Engineer: What is the target, and where does the binder sit on it?

Analyst: It is the bacterial protein TnpV, or possibly one domain of it. The site is mostly helical, with hydrophobic side chains set among many acidic ones. All structures and binding outcomes here are computational estimates, and none has been measured.

Engineer: The target sequence is: MKEKIIENGIEYVKRGDYYYPNVEVPKKRYPIGVYGRLHKEFIKEYRKGFYTSLILQGKLDEYIYEIDREAYNMLNDLISKYAEQEGVTEKLKAENQMLWVQRMNNIRSRVTDIVNSDFIFV

The starting binder, a nanobody, is: QVQLQESGGGLVQPGGSLRLSCAASGDVSSIYELGWYRQSPGKQRELVATIYSSGSAIHVYSVKGRFTISRENAKNAWYLQMNSLKPEDTGVYYCHARLRRFGQSWGQGTQVTVSS

How do they meet?

Analyst: Numbering runs sequentially along each chain, without an antibody scheme. In the binder's CDR1, Y32 lies against target M74 and F119, while E33 forms a salt bridge with target K81 close to the like-charged D77. In CDR2, Y52 covers target M74, L78 and I114, S53 and S54 hydrogen-bond to target D118, and I58 rests on target K81 and Y82. In CDR3, R100 reaches target Y63 and F119, and R101 meets target Y63, E66, I67 and E70.

Engineer: With that as the working design, what does Y32L/S53K do to the binder?

Analyst: It is expected to hurt badly. The swaps remove the ring lying against target M74 and F119 and the serine bonded to target D118. Lysine might seem a good partner for aspartate, but the variant cannot be placed reliably, so its new contacts are unknown.

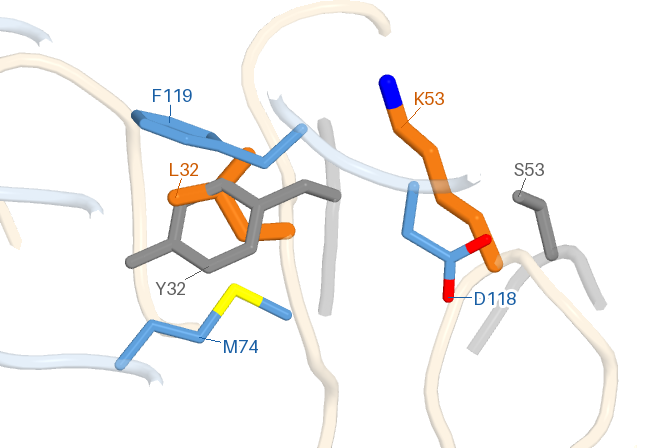
Y32L/S53K near target M74, D118 and F119, with old side chains gray, new ones orange and target residues blue. Only one of the repeated predictions is pictured each time, with dashes for its possible hydrogen bonds; the text goes by what most predictions agree on, which may be fewer bonds.

Engineer: What about Y32F/E33D?

Analyst: This variant scores far below the working design, again with no dependable placement. Both swaps are conservative: F32 lacks only the hydroxyl, and D33 is one carbon shorter. The shorter acid may struggle to reach target K81, but that is a guess.

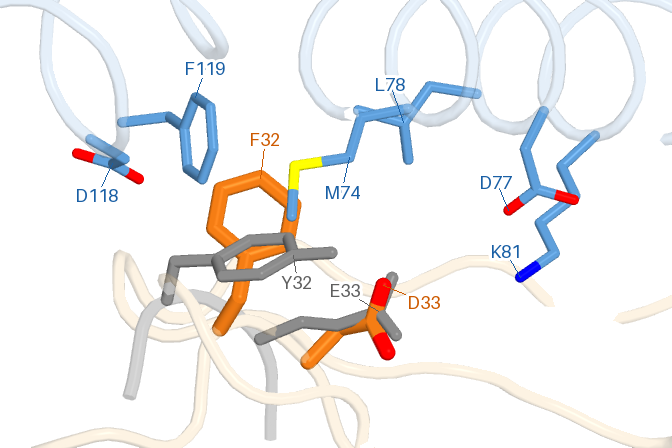
Y32F/E33D beside target M74, D77, K81 and F119.

Engineer: And E33P/S53V?

Analyst: The pair is computed to be strongly unfavorable. Proline cannot form the salt bridge to target K81, and valine has no hydroxyl for target D118. Losing those polar links may matter, though the binding geometry is too uncertain to tell.

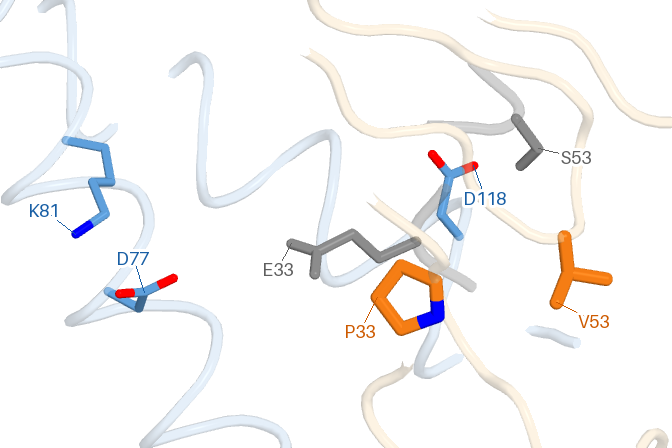
E33P/S53V with target D77, K81 and D118.

Engineer: How does Y52L/I58V/R101L fare?

Analyst: It outperforms the start in silico and becomes the working design. In CDR2, L52 keeps only target L78 of the tyrosine's partners, while V58 retains target K81 and Y82 and adds Q85. In CDR3, L101 keeps target Y63 but gives up I67, the E66 salt bridge and the backbone bond to E70.

Elsewhere, binder Y32 now touches and hydrogen-bonds to target E70, and binder S56 bonds to target Y82, although S53 and the S54 backbone lose bonds to target D118. Smaller side chains may let the loops settle differently, but no single swap can take the credit.

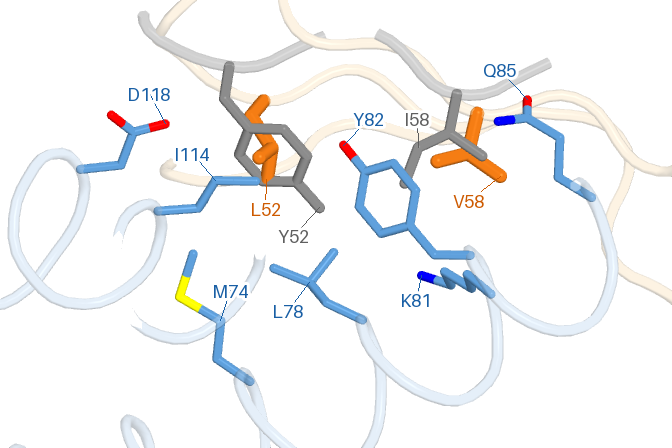
Y52L/I58V among target M74, L78, K81, Y82, Q85 and I114.

Engineer: What happens with Y32F/S54Y/R100V?

Analyst: It underperforms by a wide margin in silico, and the binder sits differently. F32 touches target I67, E70 and F119 but cannot hydrogen-bond to E70. Residue 54 leaves target D118 for E62, Y63 and E66. V100 meets target M74, whereas arginine lay along I67 and F119 and bonded to the F119 backbone. Those lost hydrogen bonds may have helped set the orientation.

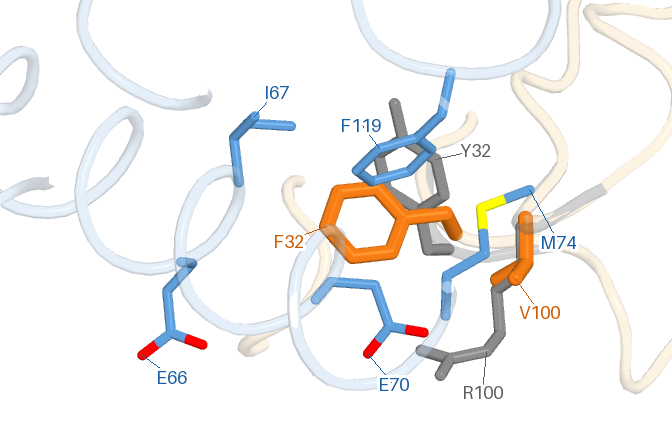
Y32F/R100V near target I67, E70, M74 and F119, with the old binder overlaid on the new pose.

Engineer: What is the prediction for Y32M/L52R/V58W?

Analyst: It scores far lower, despite several new contacts. R52 adds target I114 and a salt bridge to D118, W58 bonds to the target K81 backbone, and CDR3 gains backbone bonds to target E70. However, M32 keeps only target F119, losing E70 and M74, and W58 leaves target Y82. Those losses, or a charge placed beside hydrophobic target L78, could outweigh the gains.

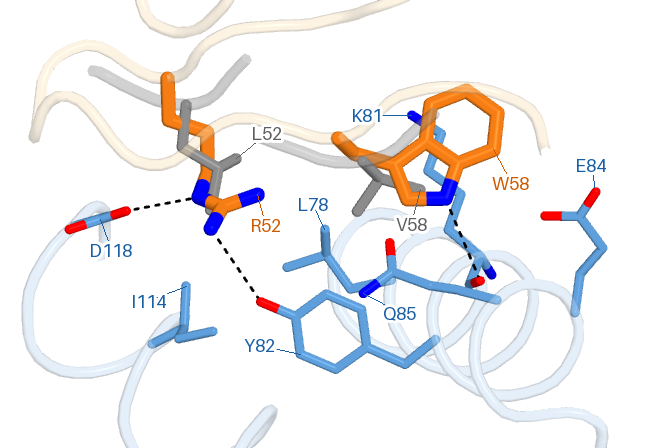
V58W/L52R with target L78, K81, Y82, Q85, I114 and D118.

Engineer: And A57H/V58F/R98N?

Analyst: These swaps are expected to hurt considerably. Binder A57 and R98 only graze target Q85 and E70, and their replacements make no lasting contact. F58 has the same partners as valine. The larger changes lie elsewhere: binder Y32 loses target E70 and S56 loses its bond to target Y82, even as L101 gains target I67 and a backbone bond to E70. Extra bulk in CDR2 may nudge the binder aside.

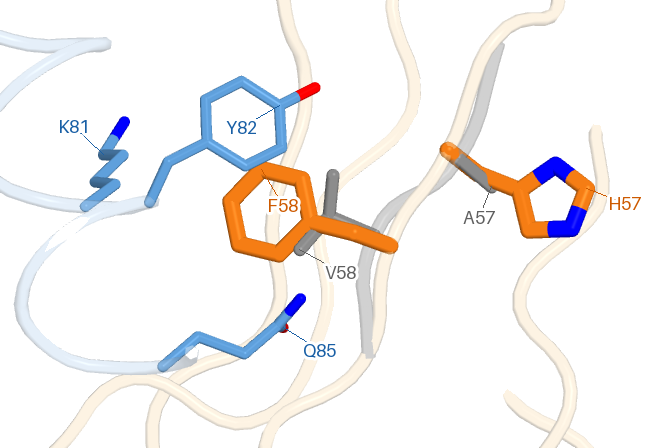
V58F/A57H beside target K81, Y82 and Q85, with the old binder overlaid on the new pose.

Engineer: What does L52I/R100F/L101Y give?

Analyst: A variant computed to be very unfavorable, with no trustworthy placement. It alters the binder's contacts with target L78 and Y63 as well as the arginine at 100. Phenylalanine could suit hydrophobic target I67 and F119, but its ring cannot replace the hydrogen bond to the F119 backbone.

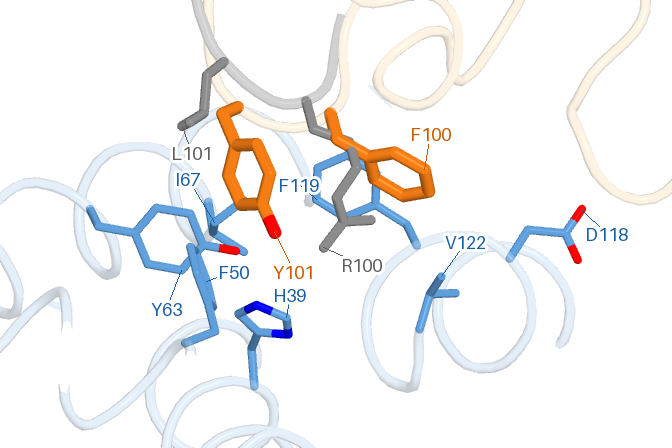
R100F/L101Y near target Y63, I67 and F119, with the variant overlaid on the earlier design's pose.

Engineer: How about T50S/S54G/R100Y?

Analyst: It scores well below the working design. Binder T50, which touches target K81, loses a methyl group, S54 loses the hydroxyl bonded to target D118, and R100 again becomes a ring. No reliable complex emerges to show which change matters.

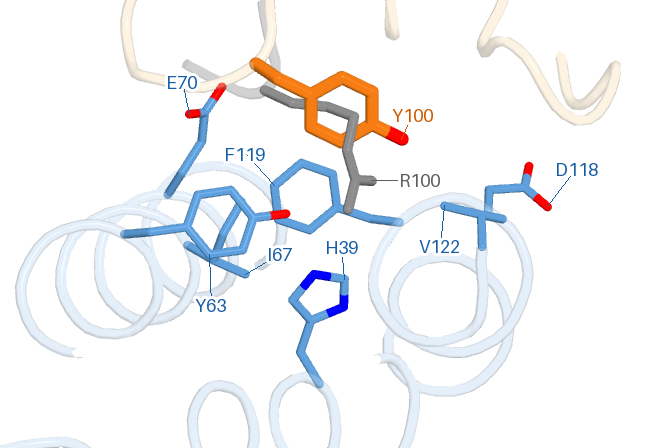
R100Y among target Y63, I67, D118 and F119.

Engineer: Where does E33A/S53H/R98N land?

Analyst: It underperforms heavily in silico. A33 escapes the nearby negative charge of target D77 but forfeits the salt bridge to K81. H53 only brushes target D118, as serine does, N98 makes no persistent contact, and binder S56 loses its bond to target Y82. The salt bridge may be worth more than relief from repulsion, though this variant does not isolate it.

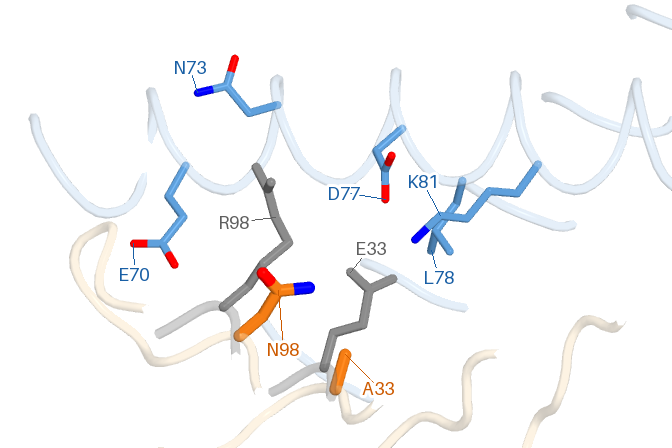
E33A/R98N with target E70, D77 and K81.

Engineer: What about L52Y/L99V/R100W?

Analyst: The combination is expected to hurt greatly, and its position on the target is unresolved. It restores tyrosine beside target L78, shortens a binder residue that hardly reaches target E70, and puts tryptophan at 100. A rigid ring may be a poor substitute for arginine's flexible stem and hydrogen-bonding tip.

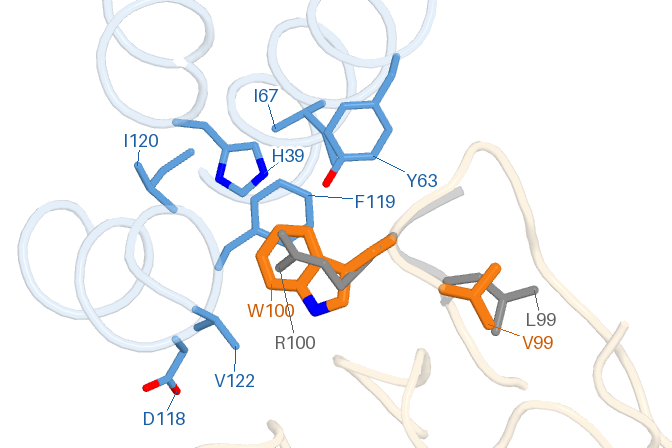
R100W/L99V near target Y63, I67 and F119, with the variant overlaid on the earlier design's pose.

Engineer: And E33Y/S54Y/S56I?

Analyst: That set is computed to be highly unfavorable. It replaces the binder's polar partners for target K81, D118 and Y82 with bulkier, more hydrophobic side chains. Crowding or lost bonds could be responsible, but there is no convincing model of the complex to check.

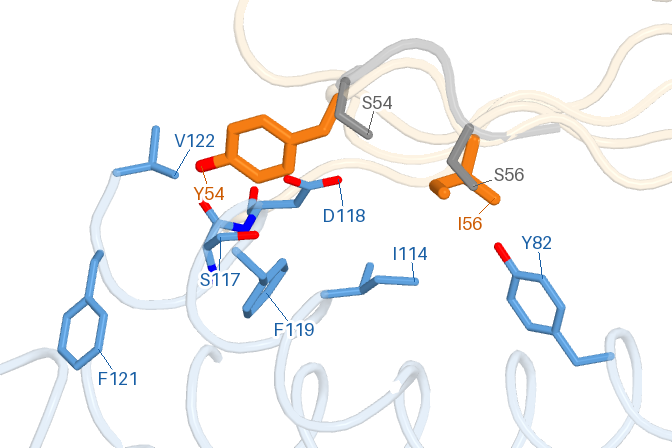
S56I/S54Y near target Y82, I114 and D118, with the variant overlaid on the earlier design's pose.

Engineer: What does S53R/F102R do?

Analyst: It scores above the working design, and both swaps carry forward. Their own contacts do not explain this: R53 only skims target D118, and residue 102 has no stable contact before or after. Neighboring binder L101 does gain target E66 and I67, plus a backbone bond to E70. Added positive charge may suit this acidic surface, although the earlier variant containing K53 shows that it is no guarantee.

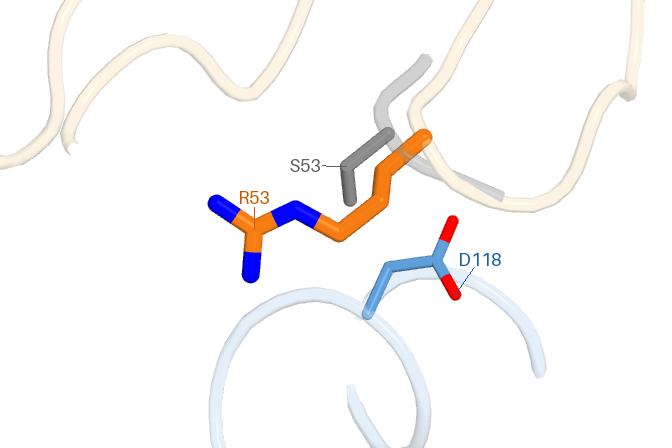
S53R beside target D118.

Engineer: How does S56A/A57T/L99I compare?

Analyst: It is expected to help, and it becomes the working design. Binder S56 by now only grazes target Y82 and I114, and alanine does likewise. Residue 57 goes from brushing target Q85 to making a backbone hydrogen bond with Y82, while residue 99 stays marginal at target E70.

Elsewhere, binder R53 now touches target V122, and R100 contacts target I67 and bonds to the V122 backbone, though L101 lies less closely against target E70. Since the new bond at 57 uses the backbone, the benefit may come from loop positioning.

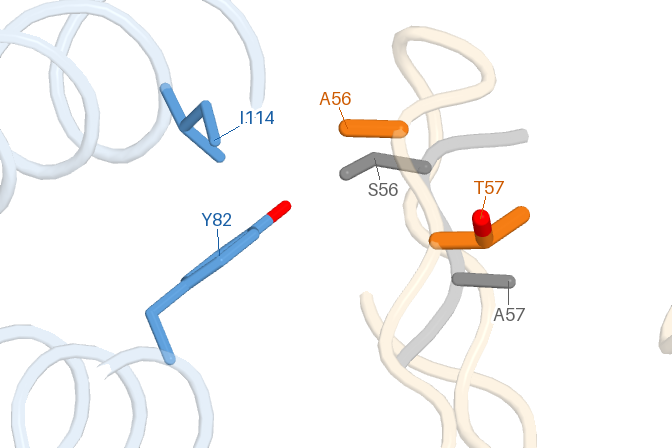
A57T/S56A with target Y82 and I114.

Engineer: What about L52F/V58I/L101G?

Analyst: It underperforms markedly in silico. F52 adds target M74 to leucine's L78 and I114, but I58 loses target Q85. G101 keeps the backbone bond to target E70 while abandoning Y63, E66 and I67. In the binder framework, Y61 loses its backbone bond to target E84, and K64 leaves target Q85. Contacts thin at both ends of the site, which the larger ring apparently cannot offset.

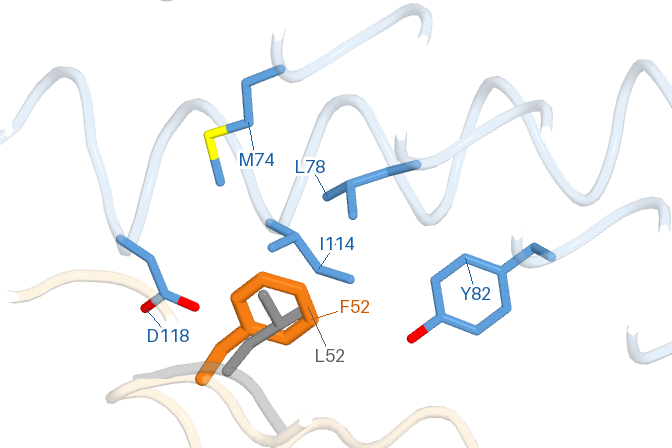
L52F among target M74, L78 and I114.

Engineer: And E33Y/R53N/S54R?

Analyst: It scores far below the working design. Y33 trades the salt bridge with target K81 for contact with M74 and L78 and a hydrogen bond to D77. R54 forms a salt bridge with target D118, but the serine's hydrogen bonds disappear. N53 hardly reaches D118, whereas R53 in the working design hydrogen-bonds to it and touches target V122. Binder R100 also loses target I67, and Y61 its bond to E84. The new salt bridge seems a poor exchange for that network.

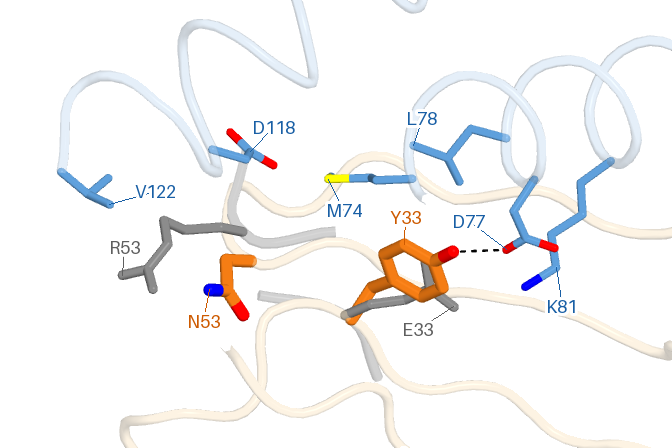
E33Y/R53N near target M74, D77, K81, D118 and V122.

Engineer: What does Y32Q/I99L give?

Analyst: A change computed to be strongly unfavorable. Q32 keeps target M74 and F119 and bonds to the D118 backbone, but loses E70, from which L99 also drifts away. Binder R53, T57 and Y61 lose their links to target V122, Y82 and E84. Tyrosine's ability to span hydrophobic and acidic partners may help hold the wider interface in place.

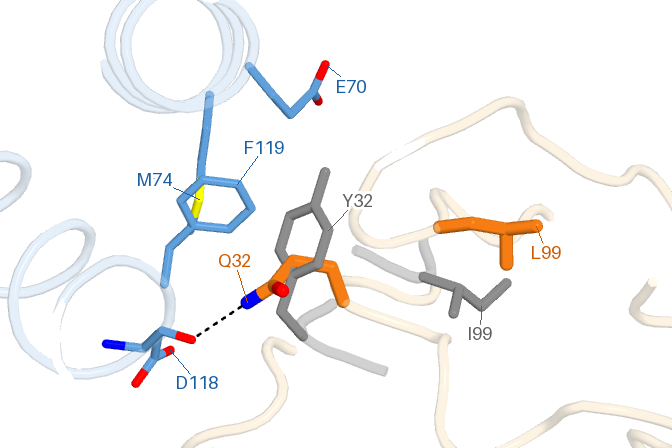
Y32Q/I99L with target E70, M74, D118 and F119.

Engineer: Which design is best overall?

Analyst: The one carrying Y52L/S53R/S56A/A57T/I58V/L99I/R101L/F102R. It scores far above the start, and its interface is predicted with confidence.

Its sequence is: QVQLQESGGGLVQPGGSLRLSCAASGDVSSIYELGWYRQSPGKQRELVATILRSGATVHVYSVKGRFTISRENAKNAWYLQMNSLKPEDTGVYYCHARIRLRGQSWGQGTQVTVSS

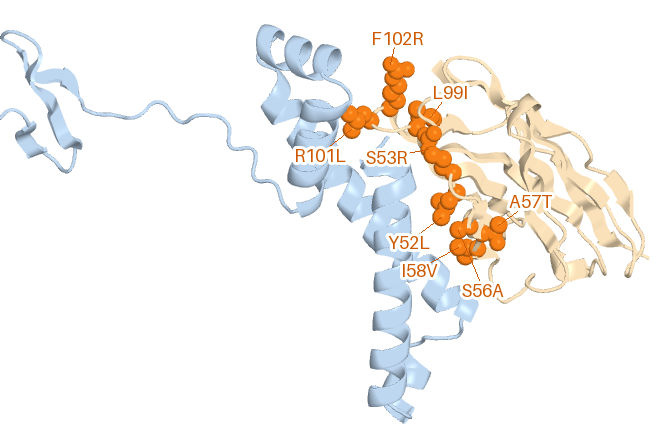
The whole final complex, with the target pale blue, the binder pale orange and side chains that differ from the start as orange spheres.

Engineer: So what does this target want from a binder?

Analyst: The swaps all come in groups, so advice on any one position is an inference. The predictions favor tyrosine at binder position 32, spanning target E70, M74 and F119, and glutamate at 33 for target K81. In CDR2 they favor compact hydrophobic side chains: L52 against target L78 and I114, and V58 against target K81, Y82 and Q85. Binder R53 and the small, polar S54 hold target D118, while the backbone at 57, 59 and 61 bonds to target Y82, Q85 and E84.

In CDR3 they favor arginine at 100, lying along target I67 and F119 and bonding to the backbone of F119 and V122, with leucine at 101 covering target Y63, E66 and I67. They disfavor variants that replace binder Y32, E33, S54 or R100, put rings at 52 or 58, or strip the side chain from 101, even when a new salt bridge or hydrophobic contact appears in exchange.